# A nanobody against a Chloroflexota heavy-metal-associated domain

The target was a heavy-metal-associated domain-containing protein from a Chloroflexota bacterium.

Target sequence: MATEITLEVPAVHCDSCVKTITRTLQALPTVVIADADPLTKLVRLEFEESAVSIGDIREALDEVGFSAED

Starting nanobody, numbered sequentially along the chain: QVQLVESGGGSVQAGGSLRLSCAASGYISDFLAVGWFRQAPGKEREGVAALDLVFDTPYYADSVKGRFTVSLDNAKNTVYLQMNSLKPEDTALYYCAAAASYKRLKLRVENYDYWGQGTQVTVSA

Folding the sequences together gives this model.
Amino acid sequence: MATEITLEVPAVHCDSCVKTITRTLQALPTVVIADADPLTKLVRLEFEESAVSIGDIREALDEVGFSAED
Amino acid sequence: QVQLVESGGGSVQAGGSLRLSCAASGYISDFLAVGWFRQAPGKEREGVAALDLVFDTPYYADSVKGRFTVSLDNAKNTVYLQMNSLKPEDTALYYCAAAASYKRLKLRVENYDYWGQGTQVTVSA
């Protein structure tokens, strides 16, 4: 059962930011990026809560400098 | 301003091959995806092949799988579409397109931000 969320990532503003976020998050189990837009700063993704938590996702973003807002 | 220019179109007989090229005014590697689309007379523009530039993964429409190959030559800053075993149904105006955002669905027209003017491919029976 996949969960879909949208995260706001204020530091994202260009293609290399989006590439970093996408590579970082899709390295996590079950995570798929549906949409990441450097203009809106929104990242929409899907994941299986049985394999990865929202906390794991937020931590992965924190480690690469692209923390998500609450 | 990003400009995309297609070339390599022409006329061939069914079973033939053509290679399309797409040159960009900026670095192609700075986009999140590049793709080839086509529009036959009286039909909607449809996705043909695309390259995910984050994971270097190709995507193809079912109608061209095994016949078409998309690739990028970073040194020449050029995207190619190799078209083999061409059919009359492949006759269309072919467009190069590039995306400035990441979208999972690579063959959707609405997911692309920059477009070339197109190059004509005509395949006769």

All structures and binding outcomes here came from computation, and none was measured.

## CDR3 and the neighboring loops

The first candidate was Y102H, and the predicted outcome was a loss of affinity. In CDR3, Y102 lay against the target's helix residue T22 and strand residue I33, with a backbone-to-backbone hydrogen bond to target A36. Histidine preserved all of this and added a hydrogen bond to the I33 backbone. That extra bond apparently did not make up for a smaller, more polar ring, so the starting design remained the incumbent.

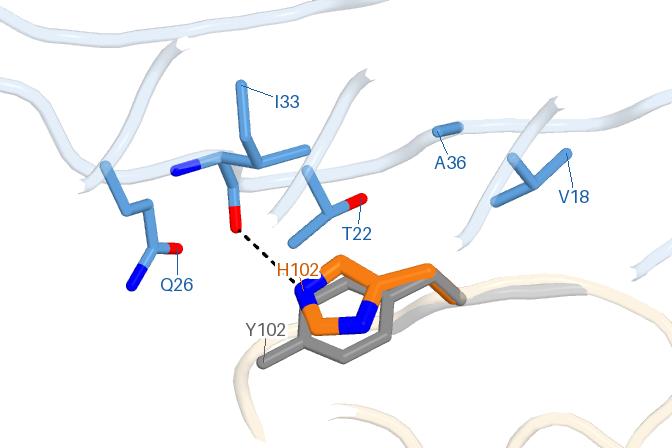
Y102H near target T22, I33 and A36, with the old side chain gray, the new one orange and target residues blue. Only one of the repeated predictions is pictured each time, with dashes for its possible hydrogen bonds; some don't hold up in repeat predictions, and the text doesn't count them.

With S29T+L53M, the binder was predicted to grip the target better, and this became the incumbent. In CDR1, threonine kept the backbone hydrogen bond that S29 had made to target K19. In CDR2, methionine only grazed target K19 and R23, as leucine had. These contacts did not explain the gain, and neither mutation could be credited separately.

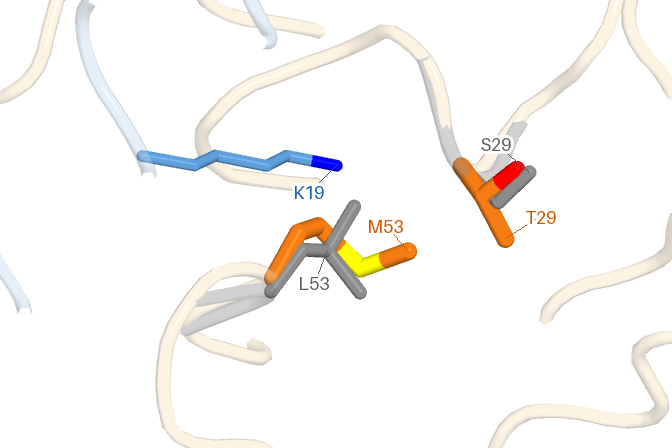
S29T+L53M, shown with target K19.

When A100V was made, modelled recognition of the target deteriorated. Both side chains at this CDR3 position just brushed P38 in a target loop. Valine thus added bulk without finding a new partner, and alanine stayed.

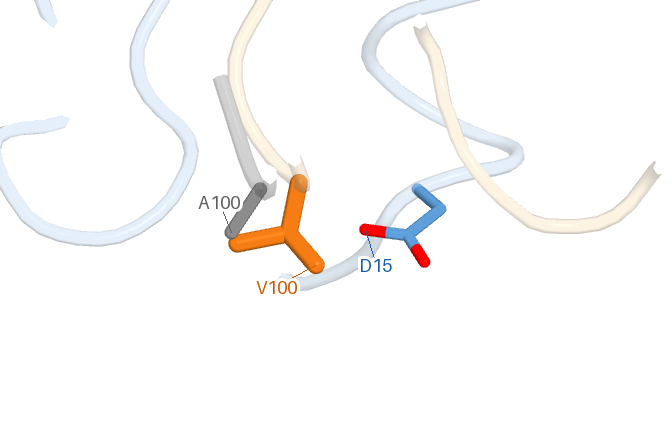
A100V, shown with target D15.

Next came Y102Q, and computed affinity worsened sharply. Glutamine retained the contacts with target T22, I33 and A36, but CDR2 lost both V54's backbone hydrogen bond and F55's packing against target R23. Binder D30 also ceased to sit near the like-charged target D15. Replacing the ring with a flexible amide may have shifted how the whole binder sat.

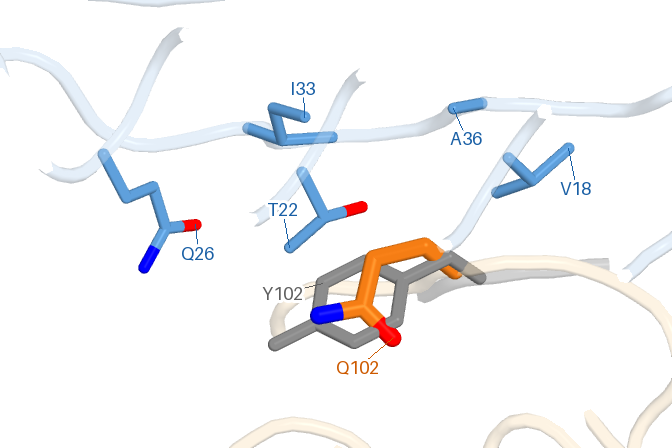
Y102Q among target V18, T22, Q26, I33 and A36.

For F55W+S101N, the prediction was a large loss of affinity. F55 in CDR2 had covered the target helix at T22, R23 and Q26, while S101 in CDR3 had rested on target D37. The candidate could not be placed reliably on the target. Both replacements were larger, so crowding was plausible, but either could have been responsible.

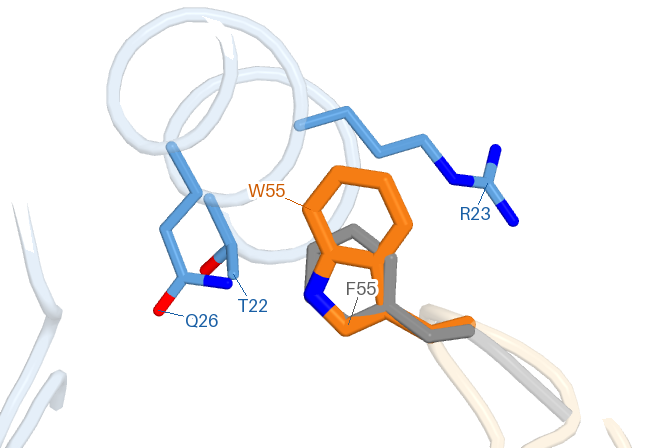
F55W beside target T22, R23 and Q26.

With Y102V, the modelled grip was weaker. Valine held on to target I33 and the backbone bond to A36, but packed against V18 in place of T22. A short hydrophobic side chain seemed an incomplete substitute for a ring spanning helix and strand.

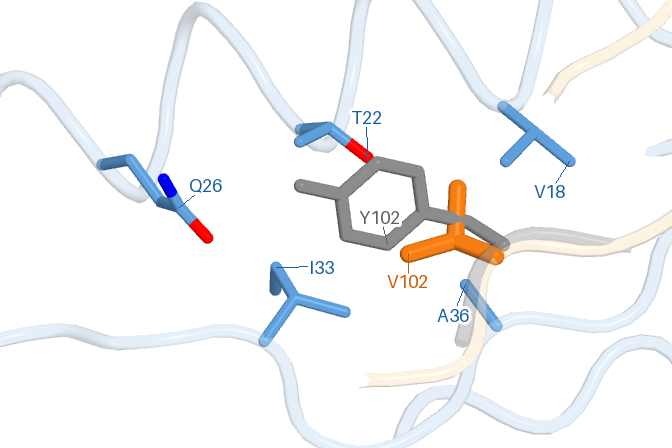
Y102V among target V18, T22, Q26, I33 and A36.

## CDR1 and CDR3 across the helix and strand

When L32Q+S101A was introduced, predicted recognition continued about as before, and the incumbent stayed. In CDR1, L32 had packed against target D15, V18 and K19. Glutamine kept V18 and hydrogen-bonded to the D15 backbone, while A101 rested on target D37 as serine had. Elsewhere in the binder, D30 gained packing on D15 and F31 a backbone hydrogen bond to K19, but V54 lost its bond to R23. The level result could have hidden opposing effects.

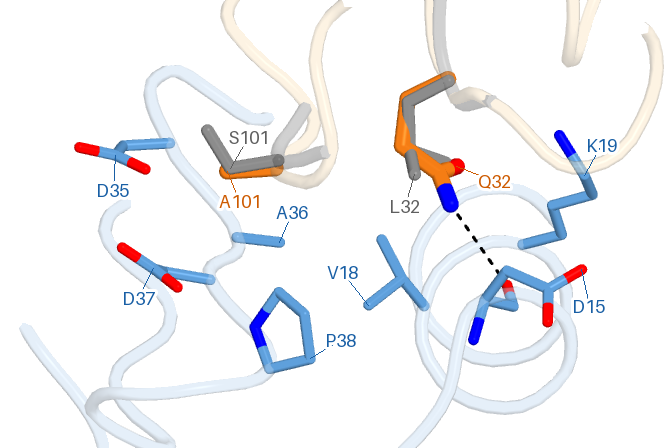
L32Q+S101A with target D15, V18, K19 and D35 through P38.

D30Y+K103Y followed, and expected affinity fell steeply. Binder D30 had sat close to target D15, a potentially repulsive pairing, whereas K103 in CDR3 had packed against target D35 and formed a salt bridge with it. The two tyrosines removed both charges and added considerable bulk. No trustworthy pose emerged, so any benefit from relieving the repulsion could not be judged.

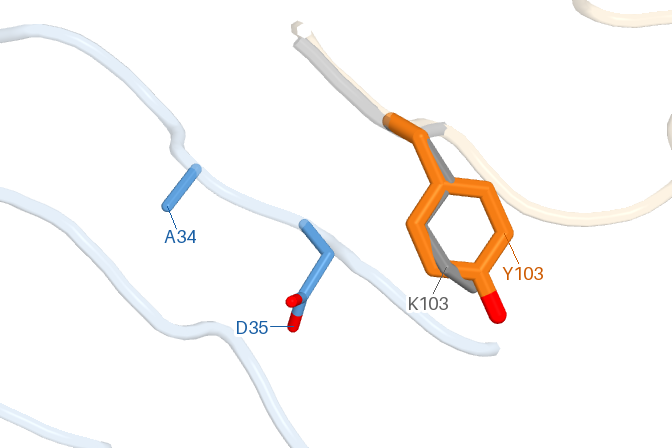
K103Y beside target A34 and D35.

For Y102I, the predicted outcome was a large drop in affinity. Tyrosine's contacts with target T22, I33 and A36 gave way to a complex too uncertain to interpret. Why isoleucine fared worse than the similar valine was unclear, but neither aliphatic side chain matched the aromatic one.

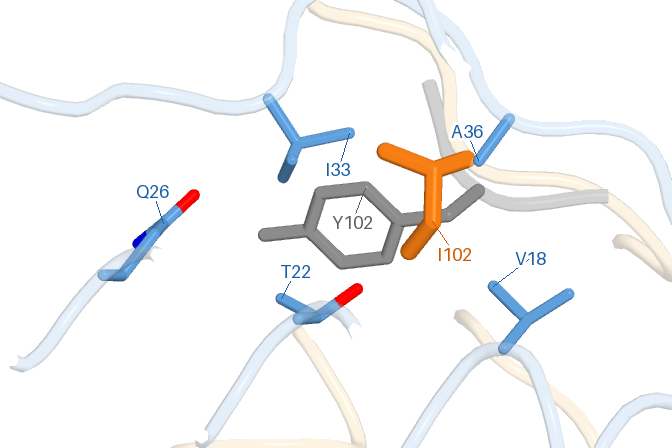
Y102I among target V18, T22, Q26, I33 and A36.

With L32I, the binder was expected to hold the target far less well. Isoleucine touched the same target residues as leucine, D15, V18 and K19, so the contacts offered no explanation. Branching closer to the backbone might have fitted the helix surface poorly or disturbed CDR1.

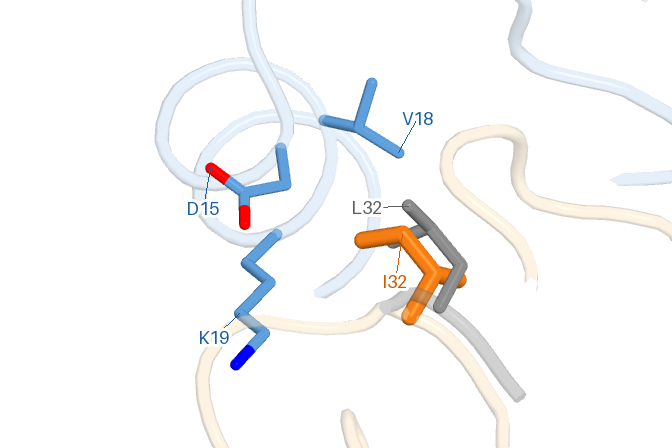
L32I against target D15, V18 and K19.

Once L32A was made, computed recognition deteriorated badly. Leucine had reached target D15, V18 and K19, whereas the alanine candidate had no dependable binding pose. Together with the isoleucine and glutamine results, this suggested that the position needed some reach and preferred no branching next to the backbone.

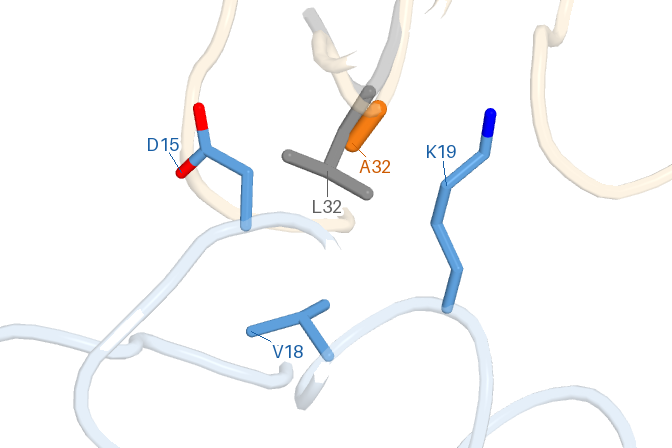
L32A against target D15, V18 and K19.

## CDR2 on the helix and CDR3 near the target loop

M53Y was tried next, and predicted affinity worsened. Methionine had made only glancing contact with target K19 and R23, and tyrosine retained just the touch on R23. The ring gained no packing at this peripheral site and may have suited CDR2 less well than a flexible chain.

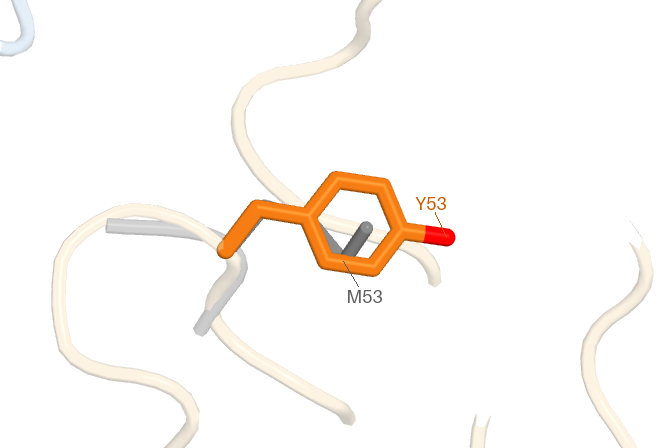
M53Y, with no target residue near enough to be drawn.

For V54Y+K103Y, the model gave a large loss of affinity. V54 had nestled against target K19, T22 and R23, with a backbone hydrogen bond to R23, and K103 had paired with target D35. The candidate yielded no credible complex. Tyrosine may have been too large for valine's place on the helix, but K103Y had now appeared in two such pairs and was equally suspect.

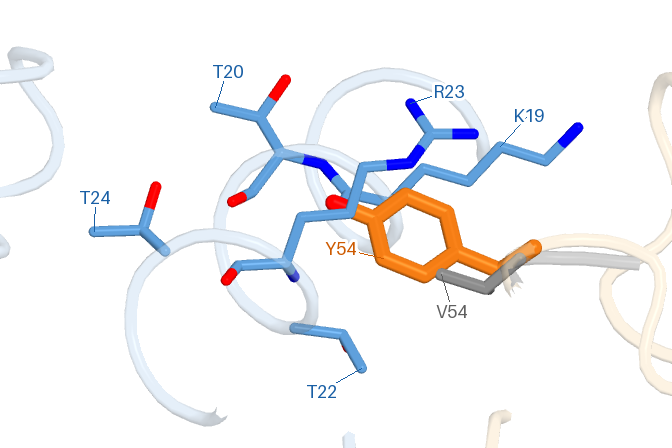
V54Y laid onto the earlier design's pose, with target K19, T20, T22, R23 and T24.

With S101A alone, the predicted grip strengthened, and this candidate became the incumbent. Alanine packed on target D37 just as serine had. The serine hydroxyl had shown no hydrogen bond to the target, so dropping it may have spared the cost of burying an unsatisfied polar group. In hindsight, L32Q had probably cancelled this benefit in the earlier pair.

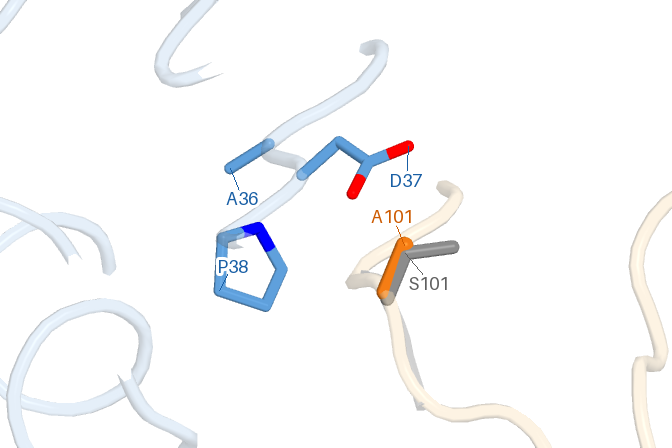
S101A next to target A36, D37 and P38.

When F55L was made, modelled recognition deteriorated severely. Phenylalanine had lain across target T22, R23 and Q26, but leucine merely skimmed Q26, and the binder's V54 also lost its packing on R23. The broad ring probably covered the nonpolar parts of these helix side chains in a way leucine could not.

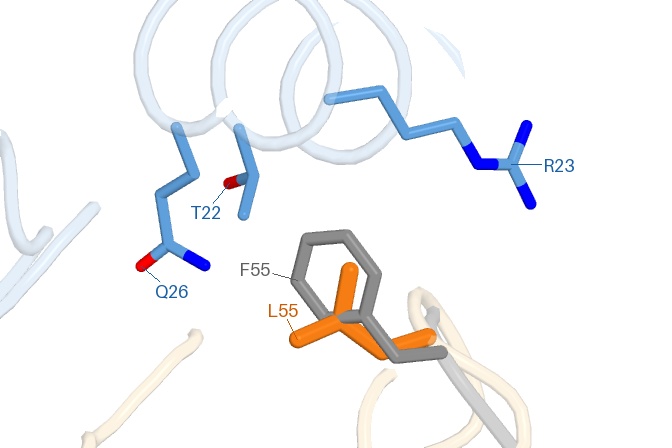
F55L beside target T22, R23 and Q26.

A100V was then tested on the incumbent carrying A101, and computed affinity worsened again. Valine, like alanine, made only marginal contact with target P38. The repeat suggested a preference for a small residue here, perhaps for the sake of CDR3's own shape.

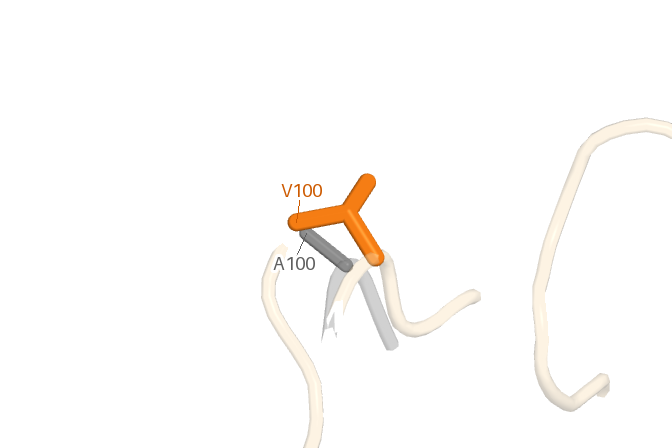
A100V, with no target residue within drawing range.

## The acidic strand and the helix face

For K103E, the predicted result was lower affinity. Glutamate still packed on target D35, but it replaced lysine's salt bridge with two negative charges side by side. The neighboring binder residue R104 also lost its salt bridge to target E46. Repulsion from this acidic surface was the likely cause.

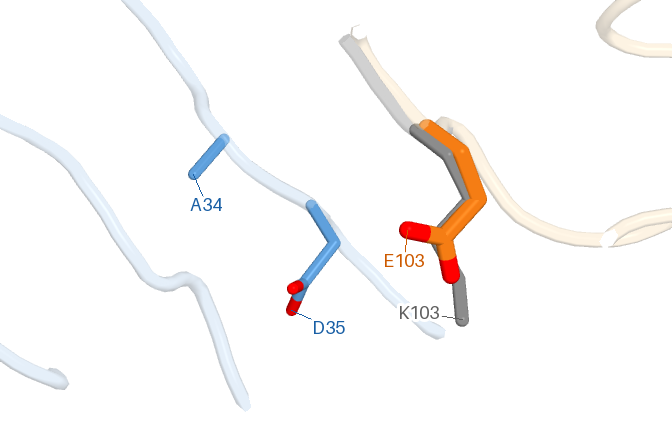
K103E beside target A34 and D35.

With K103H, the binder was predicted to hold the target more tightly, making this the new incumbent. Histidine exchanged lysine's packing and salt bridge for a hydrogen bond to target D35. A full positive charge therefore seemed unnecessary. A less flexible hydrogen-bond donor may have met the aspartate at a lower cost in ordering and desolvation.

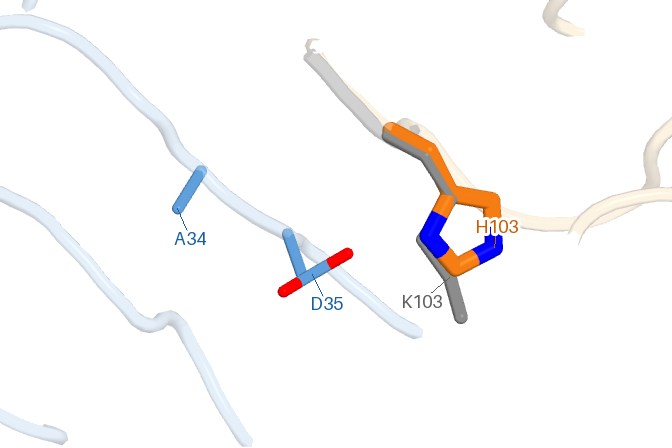
K103H beside target A34 and D35.

When V54L was introduced, expected recognition deteriorated greatly, and valine was kept. Leucine still packed on target K19, T22 and R23, but the backbone hydrogen bond to R23 disappeared, as did binder F55's packing on that arginine. The longer side chain may have nudged CDR2 out of position on the helix.

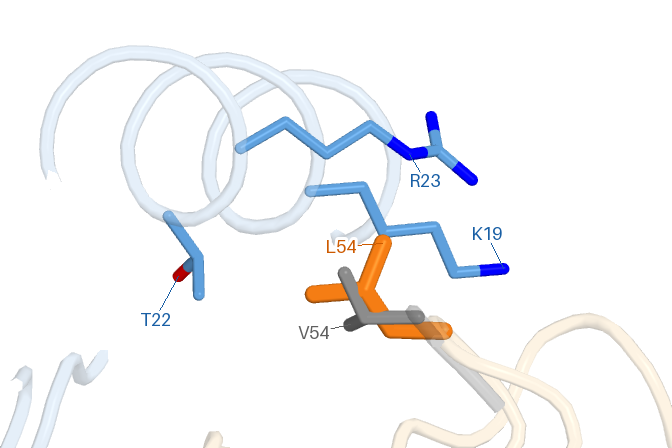
V54L against target K19, T22 and R23.

## The interface as a whole

The best design carried S29T+L53M+S101A+K103H. It was predicted to bind far better than the starting nanobody, with a confidently modelled interface.

Final sequence: QVQLVESGGGSVQAGGSLRLSCAASGYITDFLAVGWFRQAPGKEREGVAALDMVFDTPYYADSVKGRFTVSLDNAKNTVYLQMNSLKPEDTALYYCAAAAAYHRLKLRVENYDYWGQGTQVTVSA

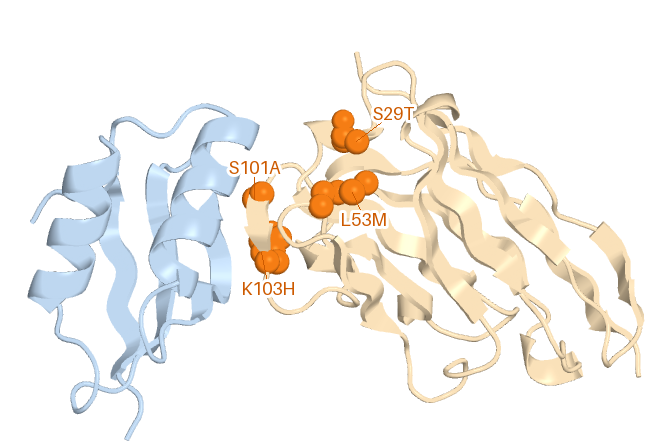
The whole final complex, with the target pale blue, the binder pale orange and side chains that differ from the start as orange spheres.

On the target helix, the predictions favored binder L32 against D15, V18 and K19, a compact V54 against K19, T22 and R23, and an aromatic F55 across T22, R23 and Q26. Shape seemed to matter as much as hydrophobicity, since L32I, V54L and F55L were all costly. T29 and M53 were favored as a pair, while the value of removing D30's charge remained unresolved.

Along the target strand, the predictions favored a small nonpolar A101 at D37, Y102 bridging I33 and the helix, and a hydrogen-bonding H103 at D35. Binder R104, never mutated, packed on target V32 and A34, although its starting salt bridge to E46 was absent from the final model. Backbone hydrogen bonds from Y102 to target A36 and from R104 to target A34 tied CDR3 to the strand.

The changes the predictions disfavored were an acid facing target D35, any tested replacement of binder Y102, truncation of L32, and extra bulk at binder positions 53, 54 and 100. They favored preserving the fit on the helix while making modest changes opposite the acidic strand.